Engineer: What is the target, and where does the binder sit?

Analyst: It is a histidine kinase from Leptospira, possibly just one domain of it. The site combines a strand edge, the helices beside it and nearby loops. All the structures and binding effects we discuss come from computation, not measurement.

Engineer: The target sequence is: MAKSFQDLDQKLTELIQTRSQITLQSSRMNSKLEHYVLKVITEILTKVGQTRYIEMLYTITKEMSINGVKANQKRVFFEDEGLDIRNPEHYEKGITAFKAKFSEKMVDEYGKRCLARGISVKLNITYTNEGLVVEVTNNTPVIQEEEERMREKNEKGNVI

The starting design, a 69-residue minibinder, is: MEVYYRYRVELIGGKVRFIIEVSRDPNFKNLYDDIILKFTYTFDYDDENPDEQLEEALKELREVFELIS

The predicted pose of the binder on its target:
Amino acid sequence: MAKSFQDLDQKLTELIQTRSQITLQSSRMNSKLEHYVLKVITEILTKVGQTRYIEMLYTITKEMSINGVKANQKRVFFEDEGLDIRNPEHYEKGITAFKAKFSEKMVDEYGKRCLARGISVKLNITYTNEGLVVEVTNNTPVIQEEEERMREKNEKGNVI
Amino acid sequence: MEVYYRYRVELIGGKVRFIIEVSRDPNFKNLYDDIILKFTYTFDYDDENPDEQLEEALKELREVFELIS
Repeated sequence: MAKSFQDLDQKLTELIQTRSQITLQSSRMNSKLEHYVLKVITEILTKVGQTRYIEMLYTITKEMSINGVKANQKRVFFEDEGLDIRNPEHYEKGITAFKAKFSEKMVDEYGKRCLARGISVKLNITYTNEGLVVEVTNNTPVIQEEEERMREKNEKGNVI
Repeated sequence: MEVYYRYRVELIGGKVRFIIEVSRDPNFKNLYDDIILKFTYTFDYDDENPDEQLEEALKELREVFELIS
């Protein structure tokens, strides 16, 4: 049937109307995931009467998702290149190479490699008549250097 | 020990909050004080200047992303 993509969109609309939580999961940030993120946020915010927030929530969610996907693909890149992300010399070399290669082709290739390893970003979107919560998690851990930078920022009193 | 991070954006009561959590629990159930770090940014939505509010939120978000990348 030429309508299988349209049938999936219609099924998602029905789930949004009957559930209070929608989960999206992906190993890459592509136009298909962008479509579904926009659709889910738009339809939920329309359902709860908060359409003026659509652009803000979508844009923030997209940025969070891109960052999560990038972090996952960075870890897989280091593994496949035989680089130890926790070794400072390897880290510097790997980050430089990863940033130089981070293109549409690289994103597709490493997205497939992430998928094969069960590595993904999960978006949990929970909603009530009062509002919306979007949670974005990736299933690769934070490395020591990243944790230290976050801890240092927190100690300077920028957050709780 | 491995730690994990989660990004969260909330729209509740006309306020938008962005939260970044770092936790020992990859599922973020946080039953045993597993949250190590929590950054919270709160924005009052401004109907007259929504684009300016979004740009300010993205500026804050990008500062944290630079720490991770």

The first candidate makes the replacements R8Y, V9A, F18M and V64K. How does it fare?

Analyst: It is predicted to diminish binding. In the binder's first strand, Y8 loses arginine's salt bridge to target E135. A9 keeps its backbone pairing but no longer reaches target L57 or I60. M18 shifts from target M64 to I60, and K64 leaves target K153. Lost charge pairing and reduced hydrophobic burial are plausible costs, but neither is isolated.

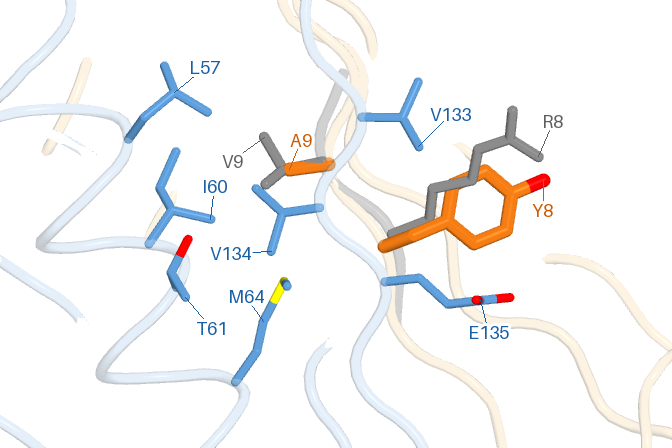
V9A and R8Y near target L57, I60, M64 and E135, with old side chains gray, new ones orange and target residues blue. The close-ups each come from a single predicted structure, whose polar contacts are dashed; the discussion ignores those that don't recur across predictions.

Engineer: What about R6N, Y7R, V9P and V16I?

Analyst: That set is computed to be unfavorable. N6 gives up a salt bridge to target E135, and P9 loses target L57 and I60. Proline also lacks a backbone NH, which generally suits strands poorly. R7 adds a hydrogen bond to target N138 and I16 reaches target L57, apparently without compensating.

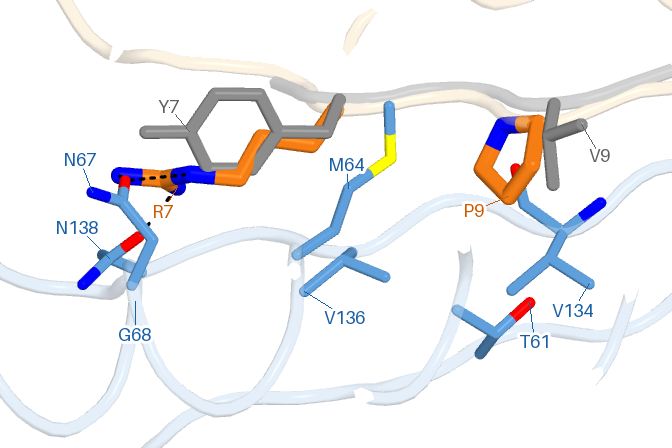
V9P and Y7R beside target T61, M64, N67, V134 and N138.

Engineer: And R8Q, L11E, G13A and L67E?

Analyst: Predicted binding is greatly diminished, and the binder has no reliable placement. Originally, binder L11 rests against target Q50 and Y53, binder L67 against target R149, M150 and K153, and G13 only grazes the target. Putting charges in place of both leucines while removing R8's salt bridge could explain the result, though the shares are unknown.

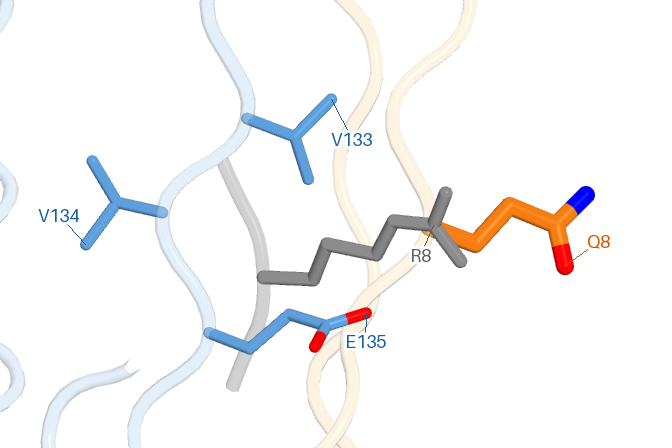
R8Q laid onto the earlier design's pose, near target V133, V134 and E135.

Engineer: How does F65Y, in the binder's helix, compare?

Analyst: It is computed to be about neutral. Phenylalanine lies against target E63, M64 and N67, whereas tyrosine meets N67 and K70. The more polar ring seems to trade one patch for another, and the starting design remains the current lead.

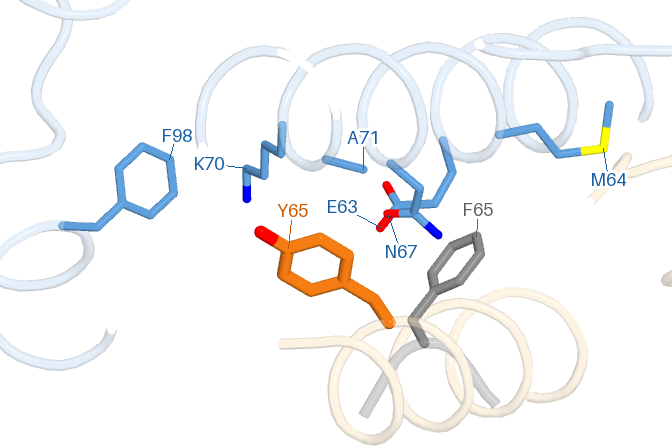
F65Y among target E63, M64, N67 and K70.

Engineer: And F65M at the same position?

Analyst: This replacement is predicted to boost binding, so it becomes the current lead. Methionine keeps target E63 and N67 and drops M64, so the contacts don't explain the gain. A flexible chain may fit against the target helix more easily than either ring.

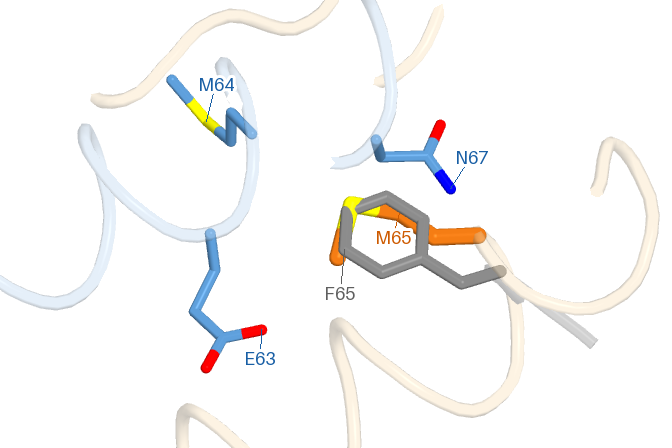
F65M beside target E63, M64 and N67.

Engineer: What happens with R8Y and S69L?

Analyst: The pair is computed to be unfavorable. At the binder's C-terminus, leucine settles against target N67, K70 and A71, where serine made only glancing contact. Y8 again lacks the salt bridge to target E135, which may outweigh that extra packing.

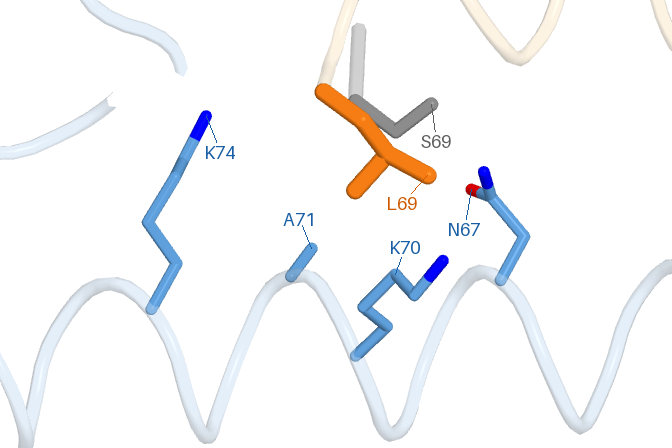
S69L near target N67, K70, A71 and K74.

Engineer: What does R8Q do alone?

Analyst: It diminishes predicted binding. Glutamine still lies against target V133 and E135, but it is neutral and cannot form the salt bridge. This isolates position 8 and suggests that its positive charge matters, consistent with the tyrosine candidates.

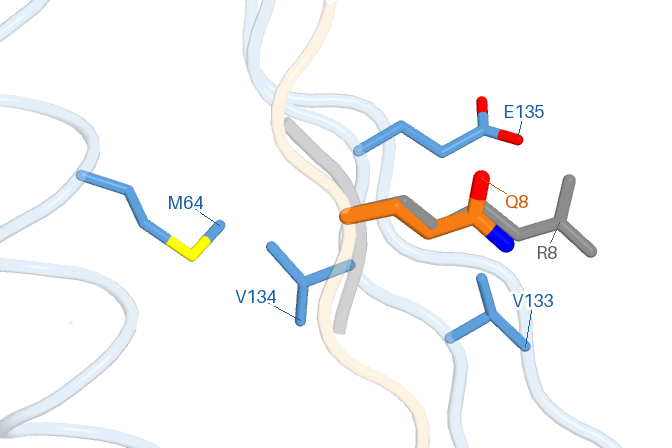
R8Q beside target V133, V134 and E135.

Engineer: How about L67Y, near the end of the binder's helix?

Analyst: The computed effect is unfavorable. Like leucine, tyrosine contacts target R149, M150 and K153 and keeps the backbone hydrogen bond to R149. The contacts offer no clear cause, though a broad ring may fit this spot less comfortably.

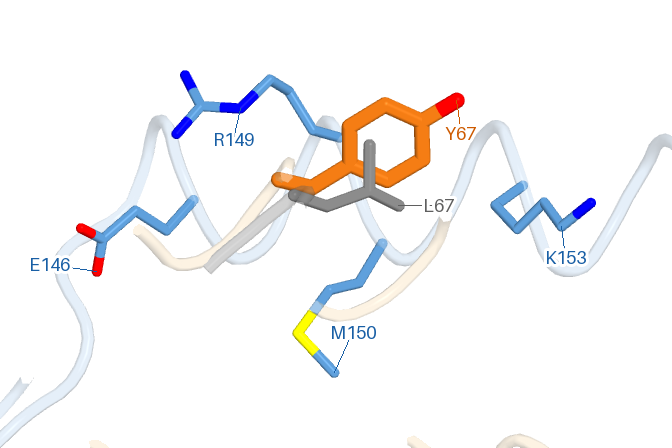
L67Y against target R149, M150 and K153.

Engineer: Next come R8Y, L54F, E63I and I68L. What is the outcome?

Analyst: They are computed to be strongly unfavorable, leaving no dependable model of the complex. The replacements remove the salt bridges from binder R8 to target E135 and from binder E63 to target K153. They also reshape binder L54, which lay on target E55, M56 and T59, and binder I68, which met target M150. Several disruptions may be adding up.

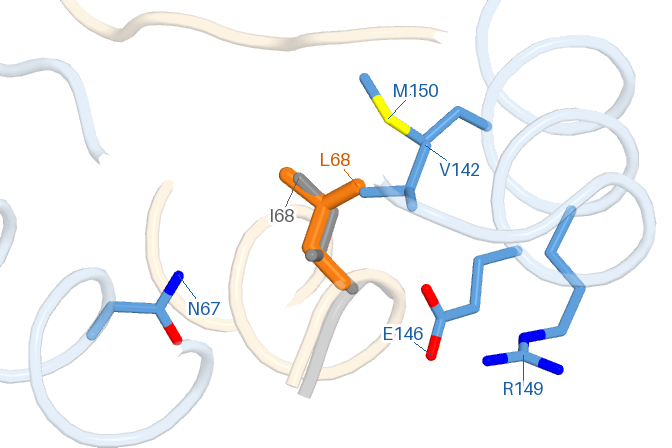
I68L near target E146, R149 and M150.

Engineer: What about E2P with Y7R?

Analyst: Predicted binding is essentially unchanged. P2 only brushes target P141, which glutamate rested on. R7 preserves tyrosine's contacts with target M64 and N67 and adds a hydrogen bond to N138, while binder Y5 loses its own bond to N138. Arginine appears tolerated here, at least in this pairing.

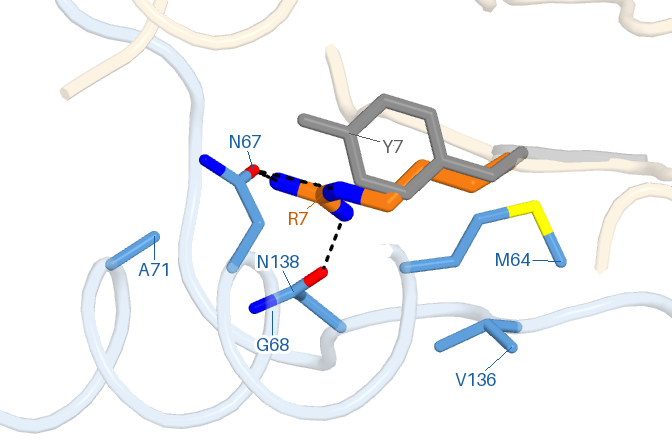
Y7R among target M64, N67, V136 and N138.

Engineer: And E2A with L37V?

Analyst: This candidate is computed to be neutral too. A2 has little contact with target P141. In the binder's third strand, V37 retains leucine's contacts with target M150, R151 and N154, so a shorter hydrophobic side chain seems sufficient.

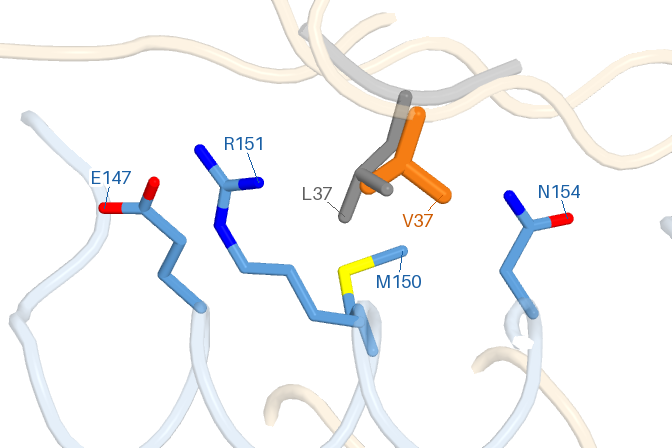
L37V near target M150, R151 and N154.

Engineer: Does L37N make a difference?

Analyst: Hardly any to predicted binding. Asparagine gives up target M150 and N154, keeps R151 and forms a hydrogen bond with E147. This partly polar surface seems to accept either kind of side chain, although contacts also shift elsewhere.

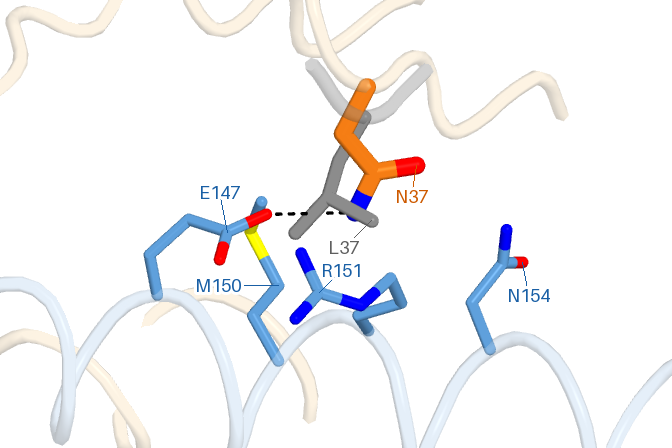
L37N beside target E147, M150, R151 and N154.

Engineer: What about D51E, early in the binder's helix?

Analyst: It comes out about level in the computation. Aspartate sits near the like charge of target E55, and glutamate makes no lasting target contact. Any repulsion it relieves is probably minor.

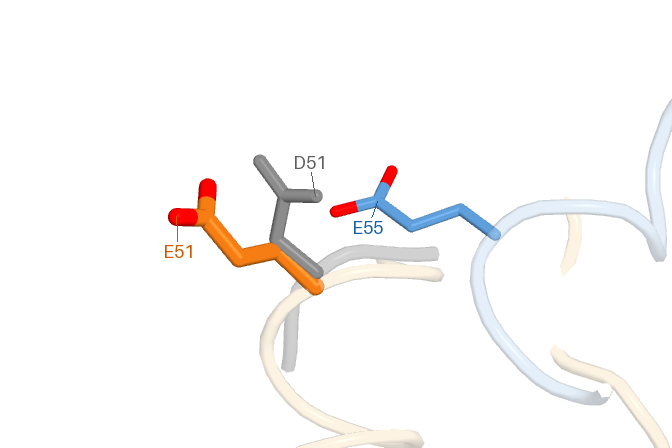
D51E near target E55.

Engineer: How does E2Y fare?

Analyst: It neither boosts nor diminishes predicted binding appreciably. Tyrosine keeps target P141 and adds packing and a hydrogen bond with target R86. New contacts from this terminal loop may be too exposed to contribute much.

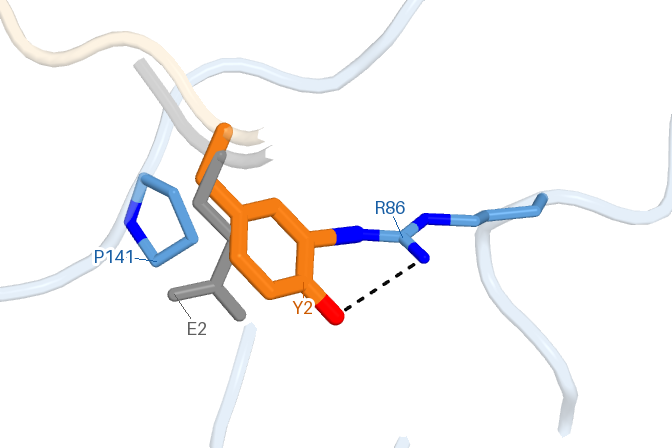
E2Y beside target R86 and P141.

Engineer: And D47E, in the loop before the binder's helix?

Analyst: The computed effect is neutral. Aspartate forms a salt bridge with target R52, which the longer glutamate scarcely reaches. That bridge therefore seems more dispensable than the one at binder R8. The current lead still carries only F65M.

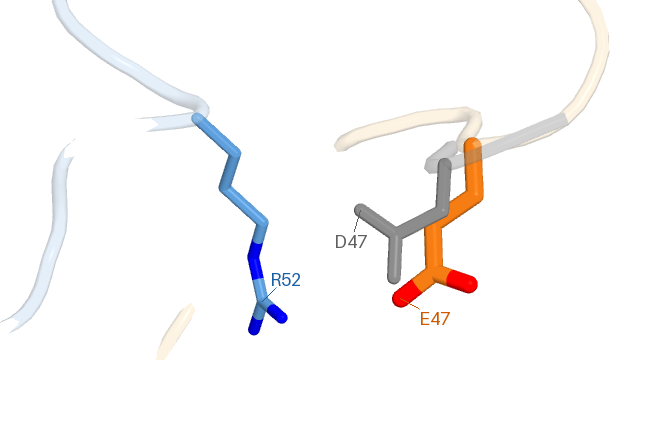
D47E near target R52.

Engineer: What do E2K and S69N do together?

Analyst: They are computed to be favorable, and both enter the current lead. K2 rests on target P141 as glutamate did. Where serine merely skimmed the surface, N69 hydrogen bonds to target N67 and K74 and lies against K70 and A71. An amide suits that polar patch, making it a plausible contributor, but neither replacement is tested alone.

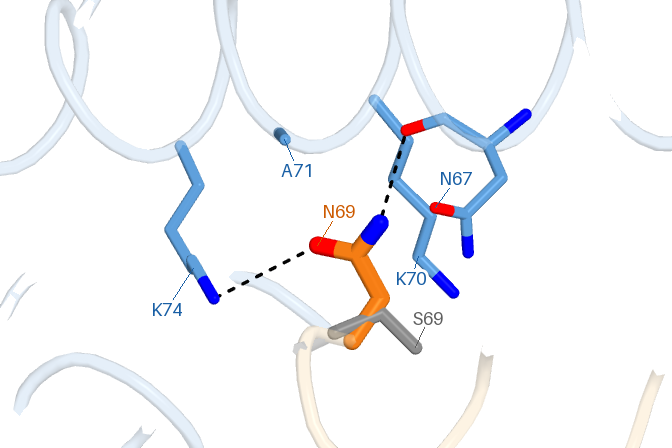
S69N among target N67, K70, A71 and K74.

Engineer: And F18L, L37Y, K38Y and I68K?

Analyst: That combination is predicted to boost binding, and it is carried forward. Y37 moves from target M150, R151 and N154 to V159. Y38, replacing a lysine with little contact, pairs its backbone with target N158 and lies against I160. L18 keeps target I60, while K68 loses isoleucine's packing on target M150 and its backbone bond to K74. Engaging the target's C-terminal tail may drive the gain, though no single replacement can be credited.

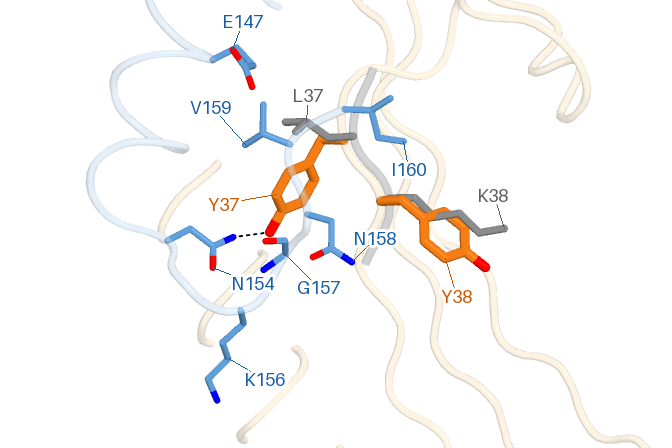
L37Y and K38Y near target N158, V159 and I160.

Engineer: Which design is best overall?

Analyst: That last candidate, which carries E2K, F18L, L37Y, K38Y, F65M, I68K and S69N. Its predicted binding is far better than the starting design's, and its modelled interface is confident. Its sequence is: MKVYYRYRVELIGGKVRLIIEVSRDPNFKNLYDDIIYYFTYTFDYDDENPDEQLEEALKELREVMELKN

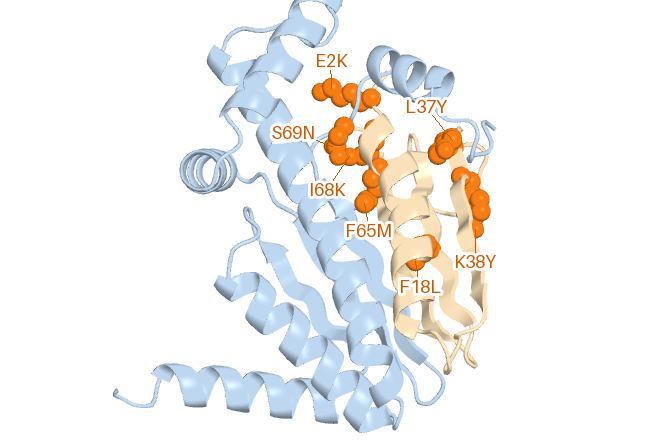
The final complex, with the target pale blue, the binder pale orange and side chains that differ from the start as orange spheres.

Engineer: So what does this target want from a binder?

Analyst: The predictions favor a strand whose backbone, at binder positions 7, 9 and 11, pairs with target V136, V134 and L132. They favor arginine at 8 facing target E135, and probably at 6 too. Hydrophobic V9 and L11 cover the patch around target Y53, L57, I60 and M64, although their replacements appear only in combinations.

Along the binder's helix, L54, L58 and L61 lie against the target helix, R62 pairs with target E63, and the predictions prefer methionine at 65 and leucine at 67. Tyrosines at 37 and 38 and asparagine at 69 belong to favorable combinations, though N69's side-chain hydrogen bonds do not persist in the final model. Binder positions 2, 47 and 51 look tolerant.

The predictions argue against neutralizing binder R8 or putting tyrosine at 67, and, more tentatively, against alanine or proline at 9 and acidic residues at 11 and 67.